Scientist: The target is a bacterial DUF4313 domain-containing protein: MKTFSIPFYKDMEFAFTTDTYAINGNTCIGIWCKEGDYIEPFANLTVNLDLPLIKNTAFIDVNNLDKRLISYLEKNGFIKCLKVTRRSGYVTYPLYRLELNKIKEYKF

The starting antibody Fv, with its heavy chain (HC) and light chain (LC) each numbered sequentially, is: VH: QVQLQQSGAELSKPGASVKMSCKASGYRAELAYIHWIKQRPGQGLEWIGYIIILFGNTEYNQNFKDKATLTADKSSSTAYMELSSLTSEDSAVYYCARQRNGALYWGQGTTLTVSS VL: DIQLTQSPSSLAVSAGDNVTMSCKSSQSLYESVVKADLLAWYQQKPGQSPKLLIYWASRRDSGVPDRFTGSGSGTDFTLTISRVQVEDLAIYYCHQNKNGVTFGGGTKLEIK

Predicted structure:
Amino acid sequence: MKTFSIPFYKDMEFAFTTDTYAINGNTCIGIWCKEGDYIEPFANLTVNLDLPLIKNTAFIDVNNLDKRLISYLEKNGFIKCLKVTRRSGYVTYPLYRLELNKIKEYKF
Amino acid sequence: QVQLQQSGAELSKPGASVKMSCKASGYRAELAYIHWIKQRPGQGLEWIGYIIILFGNTEYNQNFKDKATLTADKSSSTAYMELSSLTSEDSAVYYCARQRNGALYWGQGTTLTVSS
Amino acid sequence: DIQLTQSPSSLAVSAGDNVTMSCKSSQSLYESVVKADLLAWYQQKPGQSPKLLIYWASRRDSGVPDRFTGSGSGTDFTLTISRVQVEDLAIYYCHQNKNGVTFGGGTKLEIK
């Protein structure tokens, strides 16, 4: 079981949860943090649109997440931008490949 | 750790709106999940919703979706709740609370009185 | 939606008694990330804000006397107060944070 740290969130450890969205079975990735004795949900990495996806891809919630977090995850080999987007309402979501085997190694 | 300071008591008329505040202070206050809870006199606790100050994400109790609007100012680590179309049923103490390990640490409460 | 049912709704005891109150959940409150049930207990004295007593079903918050004990798992939870004291006069609420947030209806404790 591994955790990762992010330089701009000092003194915090991070891990993932992997699940599926009930409505369409798309992959759902959550991020949790630990700081001392506190363990909290931190962010939802993925967003679910009304479009079935293959298991190792997901739309990433770039509009609600710290862009430095997304860049860190990409630089460290957890996700890779596929340079494909989808509009949903007023928001455009980028599609990413998920390195699921690596992501699943990181649990509290 | 993080302390919560709520705005003062409010006296409002039916049909008006009111906006109350909850300032979080302390280490990493901007990461706080701030919950809002209603308690009418002599009654139990009703969850209204939460907001994550840093990200602005909200979740609402369905019963409050048309009544309450949660916002935040991340630079001041302050959460706000606006209550609209006030009625006498909105007269209550409103608490904000910071989530830690799934549990809540409560502010002092803001009393709202709605009278004609 | 997860419902919490507290019982009894009220009780009156003498100082020094032990008391037990129940909180039952309509669904399991277990969270695998923390390996604990997301169930908390609060004390609300007259005119005051609720105060956290117990988190994760059985962990006392800092400064809470050891006469307050949380127990149970899954759907059935208990708060026990040993050697009840006059200052324990309050309403006690359970609370879940597994799926949304729900409070129990409260148990009012009076001291004779």
């Amino acid at each position: 079981m591994k955790t990762f740290s992010i330089p701009f969130y000092k003194d915090m450890e991070f891990a993932f949860t992997t699940d599926t969205y009930a409505i369409n079975g798309n992959t759902c990735i959550g991020i949790w943090c630990k700081e001392g004795d506190y363990i909290e949900p931190f962010a939802n990495l993925t967003v679910n649109l009304d479009l079935p996806l293959i298991k190792n891809t997901a739309f990433i919630d770039v509009n609600n997440l710290d862009k430095r977090l997304i860049s860190y995850l990409e630089k460290n080999g957890f996700i890779k931008c596929l340079k494909v987007t989808r509009r949903s309402g007023y928001v455009t979501y980028p599609l990413y490949r998920l390195e699921l085997n690596k992501i699943k190694e990181y649990k509290f | 750790q993080v302390q919560l300071q709520q705005s003062g008591a409010e006296l409002s008329k039916p049909g008006a709106s009111v906006k109350m505040s909850c300032k979080a202070s302390g280490y990493r206050a901007e990461l706080a999940y701030i919950h809002w809870i209603k308690q009418r006199p002599g009654q139990g606790l009703e969850w209204i919703g939460y907001i994550i100050i840093l990200f602005g994400n909200t979740e609402y109790n369905q019963n409050f979706k048309d009544k309450a609007t949660l916002t935040a100012d991340k630079s001041s680590s302050t959460a706000y709740m606006e209550l609209s179309s006030l009625t006498s049923e909105d007269s209550a103490v409103y608490y904000c609370a910071r989530q830690r390990n799934g549990a809540l640490y409560w502010g002092q409460g803001t009393t709202l009185t709605v009278s004609s | 939606d997860i419902q919490l049912t507290q019982s009894p709704s009220s009780l009156a005891v003498s100082a020094g008694d032990n008391v037990t109150m129940s909180c039952k959940s309509s669904q399991s409150l277990y969270e695998s990330v923390v390996k604990a049930d997301l169930l908390a207990w609060y004390q609300q004295k007259p005119g005051q804000s609720p105060k956290l007593l117990i988190y994760w079903a059985s962990r006392r918050d800092s400064g809470v006397p050891d006469r307050f004990t949380g127990s149970g798992s899954g759907t059935d939870f208990t708060l026990t107060i040993s050697r009840v004291q006059v200052e324990d006069l309050a309403i006690y609420y359970c609370h879940q944070n597994k799926n949304g947030v729900t409070f129990g209806g409260g148990t009012k404790l009076e001291i004779k």

Colleague: Every structure and outcome here is predicted, and none rests on measured binding.

Scientist: The first trial is HC Y33L. Is it a poorer binder than the starting design, our template?

Colleague: No, it is predicted to be equivalent. Tyr33 in CDR-H1 rests against target Pro41 and hydrogen-bonds to its backbone. Leucine cannot make that bond and only grazes the proline, so the bond seems dispensable. Tyrosine stays.

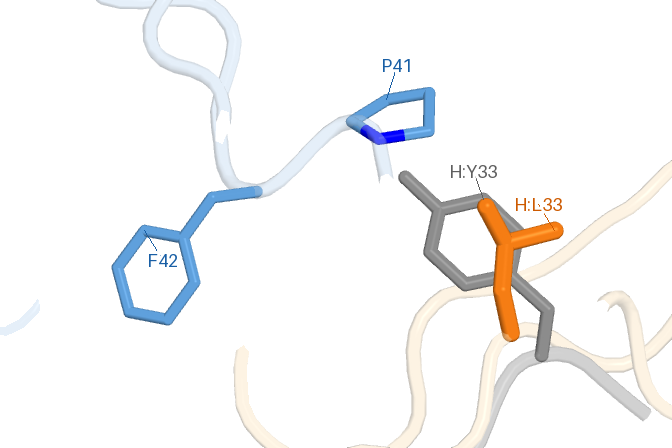
HC Y33L beside target Pro41 and Phe42, with the old side chain gray, the new one orange and target residues blue. Dashes in these pictures mark polar contacts in a single prediction; a bond that most other predictions lack is treated as absent in the text.

Scientist: Is HC N57H better, worse or a tie?

Colleague: A predicted tie, so the template stands. Asparagine and histidine alike only brush target Asn64 from this CDR-H2 position.

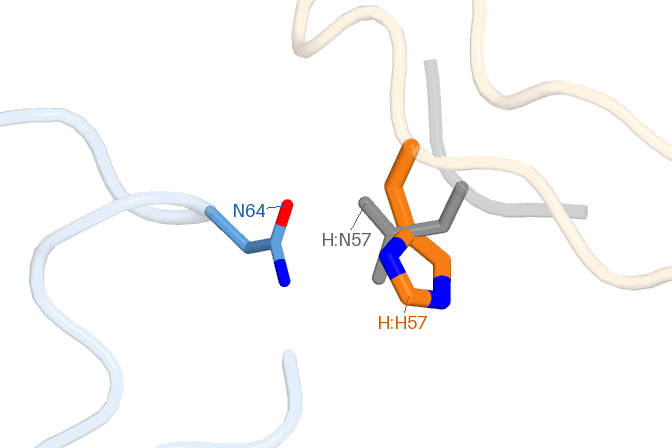
HC N57H with target Asn64.

Scientist: Does HC R28T/Q99R with LC E31D tighten or loosen binding?

Colleague: It loosens it greatly, by the look of the prediction. In the template, HC Arg28 forms a salt bridge with target Glu35, bonds to the Lys10 backbone and lies against Met12. HC Gln99 skims target Glu40 and Pro41, and LC Glu31 leans on target Trp32. The variant has no reliable placement, so its contacts cannot show which mutation is responsible.

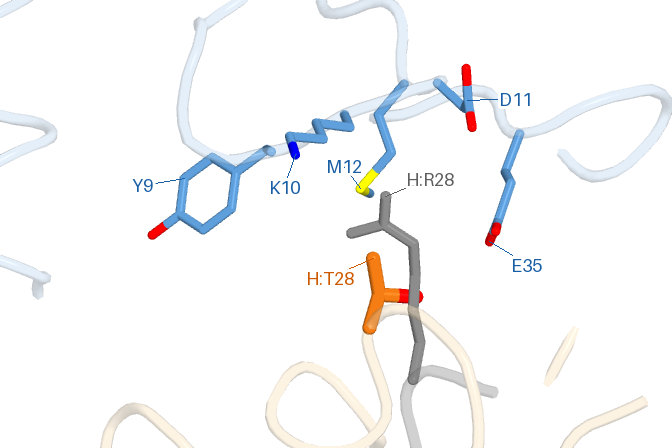
HC R28T near target Lys10, Met12 and Glu35.

Scientist: Would HC R28I/R100Y with LC V34I be an improvement?

Colleague: No, a large predicted step backward, again with no trustworthy bound structure. HC Arg28 and Arg100 pair with target Glu35 and Glu40, while LC Val34 touches target Ile39. Removing two positive charges from an acidic patch may be the trouble, though the three mutations cannot be separated.

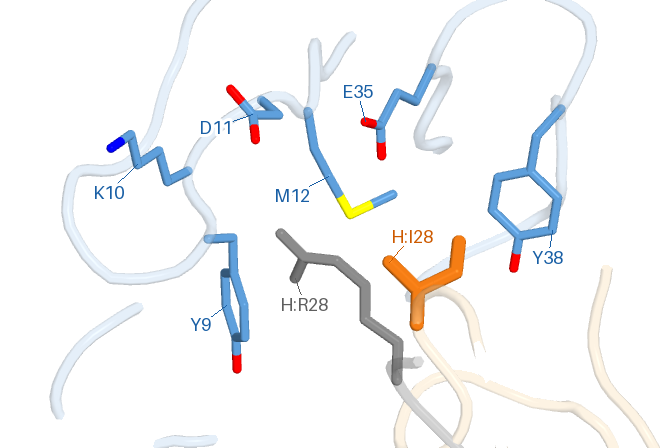
HC R28I near target Lys10, Met12, Glu35 and Tyr38.

Scientist: Does HC Y27R/R28M do anything to binding?

Colleague: Not really, it is predicted to be neutral and is not kept. Met28 still lies against target Met12 and Glu35 but gives up arginine's polar bonds. Arg27 adds salt bridges to target Asp11 and Glu35, where tyrosine only pressed on Glu35, and HC Arg100 now pairs with Glu35 too. Moving the charge one position along seems to compensate.

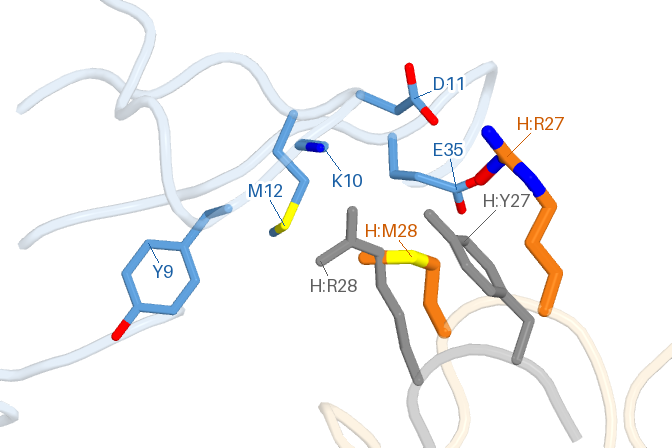
HC Y27R/R28M with target Asp11, Met12 and Glu35.

Scientist: Could HC R28N/G102L weaken the interaction?

Colleague: Unlikely; it is predicted to strengthen it, and this becomes the template. Asn28 keeps the bond to the target's Lys10 backbone, HC Arg100 takes over the Glu35 salt bridge, and HC Tyr27 settles against target Lys10 and Asp11. In CDR-H3, Gly102 hardly reached target Glu40, whereas leucine fits against Trp32 and Pro41. Covering those nonpolar rings plausibly helps, but neither mutation appears alone.

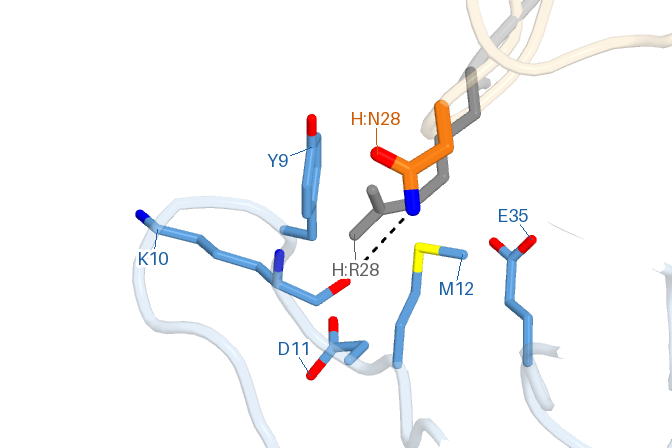
HC R28N with target Lys10, Met12 and Glu35.

Scientist: Is HC F55W/L102I with LC W56I a poorer binder than the new template?

Colleague: Yes, far poorer in the prediction. HC Phe55 sits among target Phe42, Ala43, Asn64 and Leu65, HC Leu102 covers target Trp32 and Pro41, and LC Trp56 just reaches target Ile39. A larger ring or altered branching could spoil the fit, but the variant's position is too uncertain to tell.

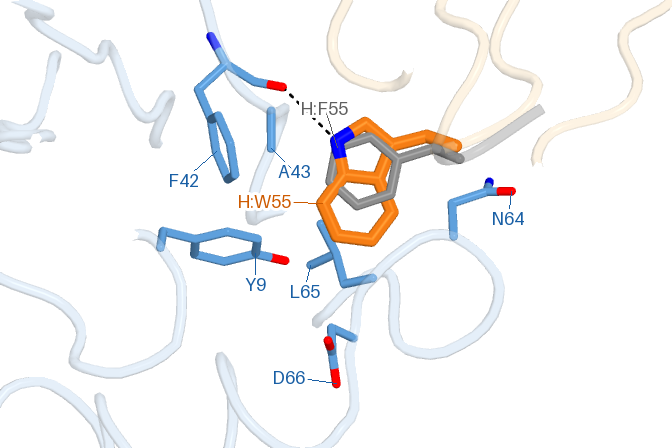
HC F55W among target Phe42, Ala43, Asn64 and Leu65.

Scientist: How would you tag HC I52R: better, worse or tie?

Colleague: Better, as predicted, and it joins the template. Ile52 in CDR-H2 has no lasting contact. Arginine is long enough to lie against target Phe42 and donate a hydrogen bond to its backbone. That apparently outweighs two lost contacts, HC Tyr27 with target Lys10 and HC Phe55 with target Leu65.

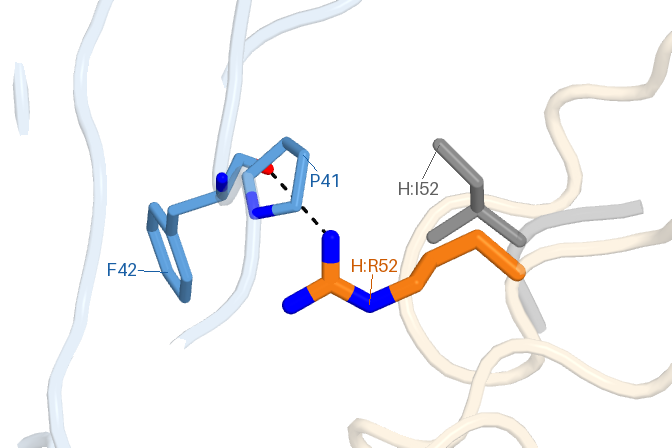
HC I52R with target Pro41 and Phe42.

Scientist: With HC N57S, is binding tightened or loosened?

Colleague: Seemingly neither, in the model, so asparagine stays. It has no persistent contact in this template, and serine merely skims target Asn64.

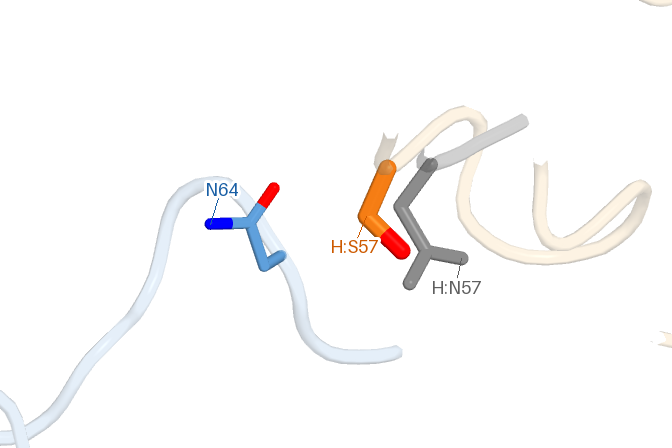
HC N57S with target Asn64.

Scientist: Is HC L31W expected to improve on the template?

Colleague: No, it is predicted to be roughly equal, and we keep leucine. Leu31 in CDR-H1 touches target Met12, while tryptophan also spans Cys33, Glu35 and Phe42. However, HC Arg52 stops resting on target Phe42, and HC Gln99 loses a hydrogen bond to target Glu40. The big ring may simply trade one set of contacts for another.

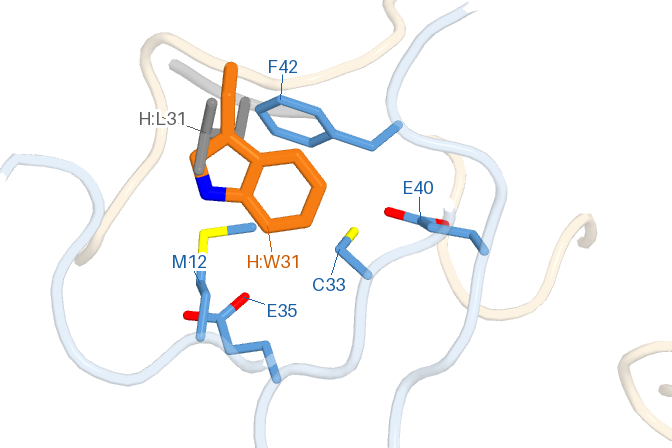
HC L31W with target Met12, Cys33, Glu35 and Phe42.

Scientist: Does HC Y27F/L54V change binding at all?

Colleague: Not appreciably in the prediction, so the template holds. Tyr27 grazes target Glu35, whereas phenylalanine leans on Lys10. Valine gives up Leu54's faint touch on target Tyr9. HC Phe55 regains target Leu65, but HC Gln99 and Asn101 lose hydrogen bonds to target Glu40, so gains and losses may cancel.

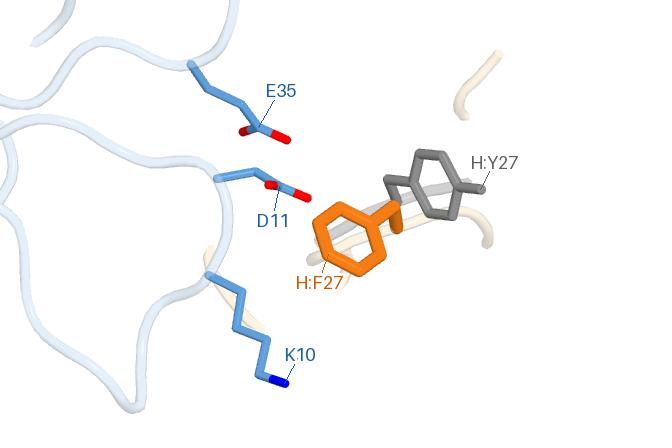
HC Y27F with target Lys10, Asp11 and Glu35.

Scientist: Could HC R100N/L102I with LC V33M weaken the interaction?

Colleague: Yes, it is predicted to weaken it greatly. HC Asn100 still meets target Tyr38 but cannot form the Glu35 salt bridge. HC Ile102 keeps leucine's partners, and LC Met33 extends valine's contact with target Trp32 to Thr17 and Phe108. The lost charge is a likely suspect, though not an isolated one.

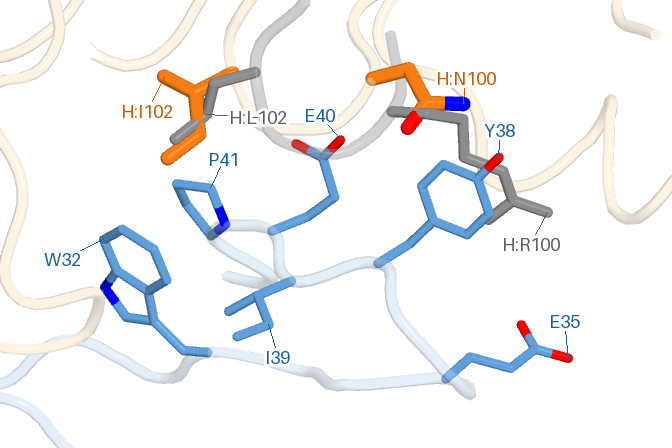
HC R100N/L102I with target Trp32, Glu35, Tyr38 and Pro41.

Scientist: Is LC E31Y/V33W a poorer binder?

Colleague: Yes, much poorer, by prediction. Both CDR-L1 residues originally touch target Trp32. Tyr31 still does, but Trp33 lies against target Thr17 instead. LC Val34 shifts from target Ile39 to Trp32, and HC Asn101 loses its backbone bond to target Glu40. Two bulky rings may push the loop out of place.

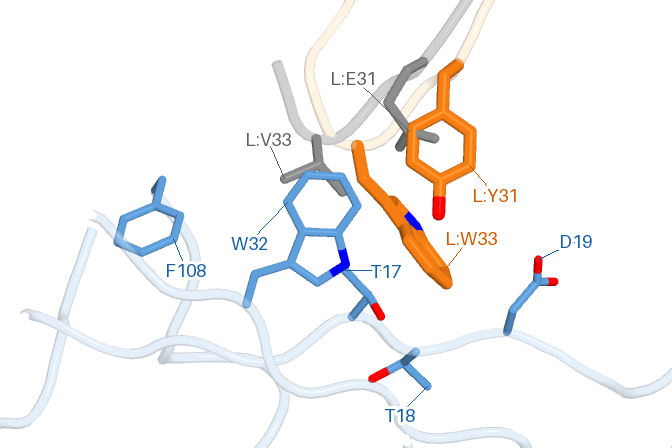
LC E31Y/V33W with target Thr17, Trp32 and Phe108.

Scientist: Better, worse or tie for HC A32S/Y33R/L54G?

Colleague: A predicted tie, leaving the template as it is. Arg33 exchanges tyrosine's ring contact with target Pro41 for backbone hydrogen bonds to both Pro41 and Phe42, perhaps an even trade. Position 32 stays clear of the target either way, and Gly54 gives up only a slight touch on target Tyr9.

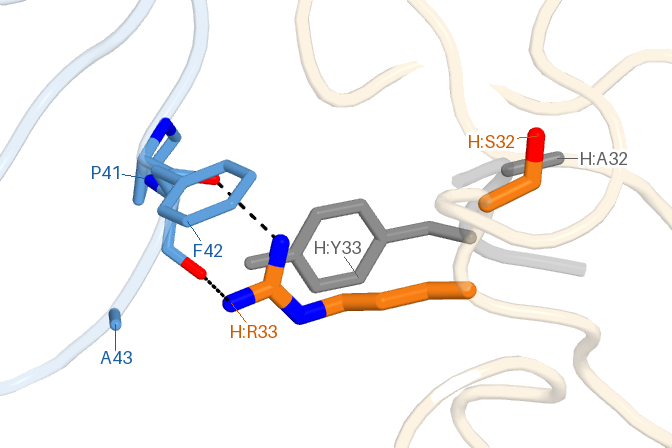
HC A32S/Y33R with target Pro41, Phe42 and Ala43.

Scientist: Does HC R52Y with LC V33L/K35Y tighten or loosen binding?

Colleague: It loosens it sharply in the model. HC Tyr52 keeps arginine's contacts with target Phe42. LC Leu33 adds target Thr17 to Trp32, and LC Tyr35 brushes target Phe108, where lysine had no steady partner. Elsewhere, HC Phe55 moves from target Phe42 and Asp66 to Ala43 and Asn64, and HC Asn28 loses a hydrogen bond to target Glu35. These shifts may contribute, but do not clearly explain so large a drop.

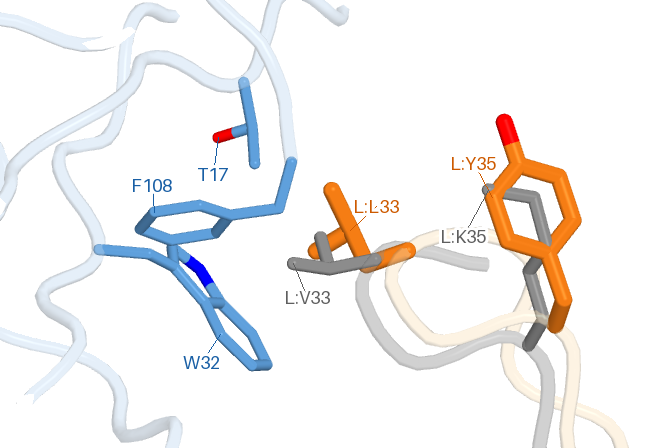
LC V33L/K35Y with target Thr17, Trp32 and Phe108.

Scientist: Would HC R52Y alone be an improvement?

Colleague: No, a predicted step backward, though a smaller one. Tyrosine still lies against target Phe42, now joined by HC Leu54, but lacks the backbone bond. Since the previous variant keeps that bond and fares worse, arginine's charge or flexibility may also matter. The LC pair presumably adds the further loss there.

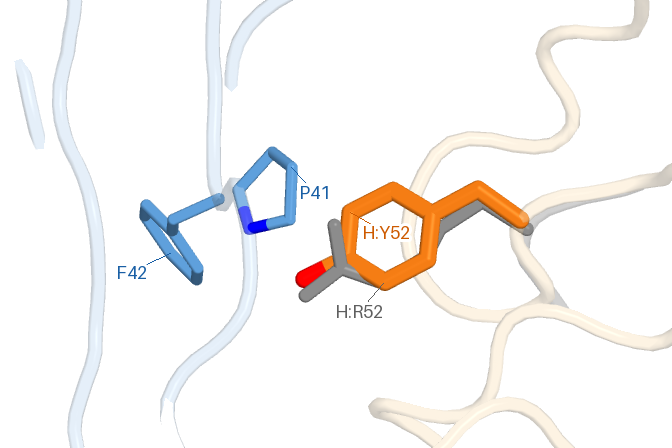
HC R52Y with target Pro41 and Phe42.

Scientist: Does HC N28D/R100W do anything to binding?

Colleague: Yes, it is predicted to weaken it. Asn28 hydrogen-bonds to target Glu35 and the Lys10 backbone, whereas aspartate loses both bonds and puts a negative charge beside Glu35. Trp100 keeps the contact with target Tyr38 and makes a backbone bond to Glu40, but forfeits the Glu35 salt bridge. Both mutations probably suit this acidic spot poorly.

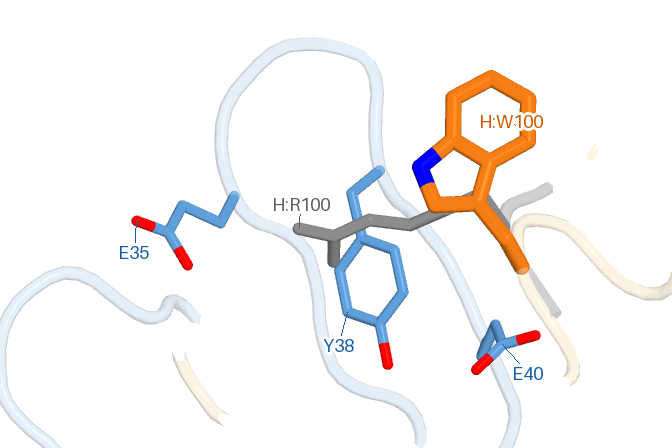
HC R100W with target Glu35, Tyr38 and Glu40.

Scientist: Could HC Y33R/L54G with LC L29I weaken the interaction?

Colleague: Unlikely; it is predicted to strengthen it, and becomes the template. HC Arg33 keeps tyrosine's bond to the target's Pro41 backbone without the ring contact. HC Arg52 now bonds there too, and HC Phe55 reaches target Tyr9, perhaps using room left by Leu54. HC Leu31 lets go of target Met12, and HC Asn101 of Glu40. The same HC pair only ties alongside HC A32S, and LC position 29 has no steady target contact with either side chain, so the contacts leave the difference unexplained.

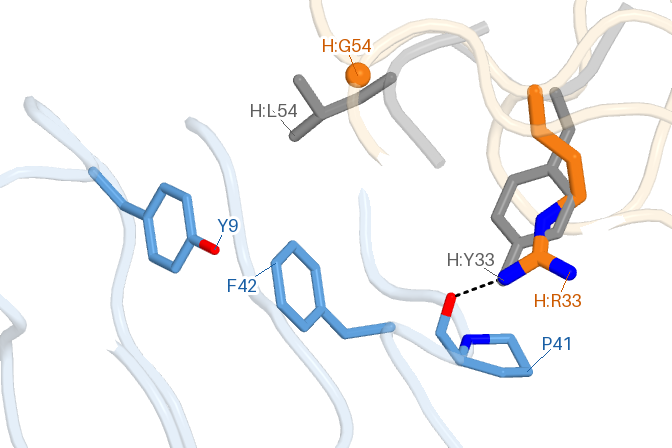
HC Y33R/L54G with target Tyr9, Pro41 and Phe42.

Scientist: Which design is best overall?

Colleague: That one, carrying HC R28N/Y33R/I52R/L54G/G102L and LC L29I. It is predicted to bind far better than the start, with a confidently modelled interface: VH: QVQLQQSGAELSKPGASVKMSCKASGYNAELARIHWIKQRPGQGLEWIGYIRIGFGNTEYNQNFKDKATLTADKSSSTAYMELSSLTSEDSAVYYCARQRNLALYWGQGTTLTVSS VL: DIQLTQSPSSLAVSAGDNVTMSCKSSQSIYESVVKADLLAWYQQKPGQSPKLLIYWASRRDSGVPDRFTGSGSGTDFTLTISRVQVEDLAIYYCHQNKNGVTFGGGTKLEIK

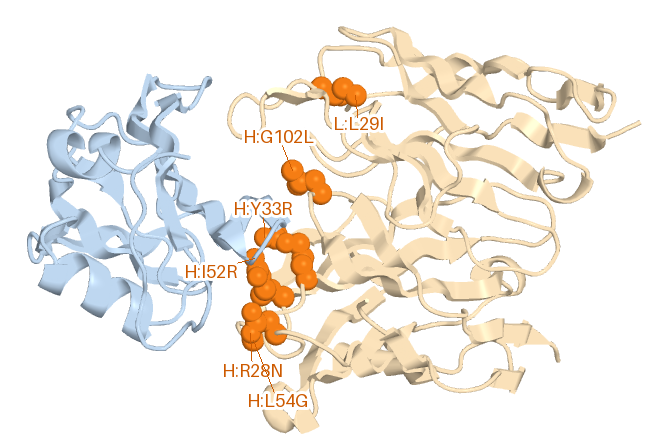
The final complex, with the target pale blue, the binder pale orange and side chains that differ from the start as orange spheres.

Scientist: So what does this target want from a binder?

Colleague: The predictions favor positive charge and hydrogen-bond donors facing target Glu35 and Glu40, supplied by HC Arg100, Asn28 and Gln99. They also favor donors for the exposed backbone at target Ile39, Pro41 and Phe42, supplied by HC Asn101, Arg33 and Arg52. Arginine at 52 has the clearest support, from two single mutations.

For nonpolar contacts, they favor HC Leu102 on target Trp32 and Pro41, HC Phe55 against target Tyr9 and Phe42, and compact LC Val33 and Val34 on target Trp32 and Ile39. HC positions 27, 31 and 57 look tolerant.

They argue against tyrosine at HC 52 and, from combined mutations only, against an acid near target Glu35, loss of HC Arg100, or a larger side chain at LC 33, even when it touches more of the target.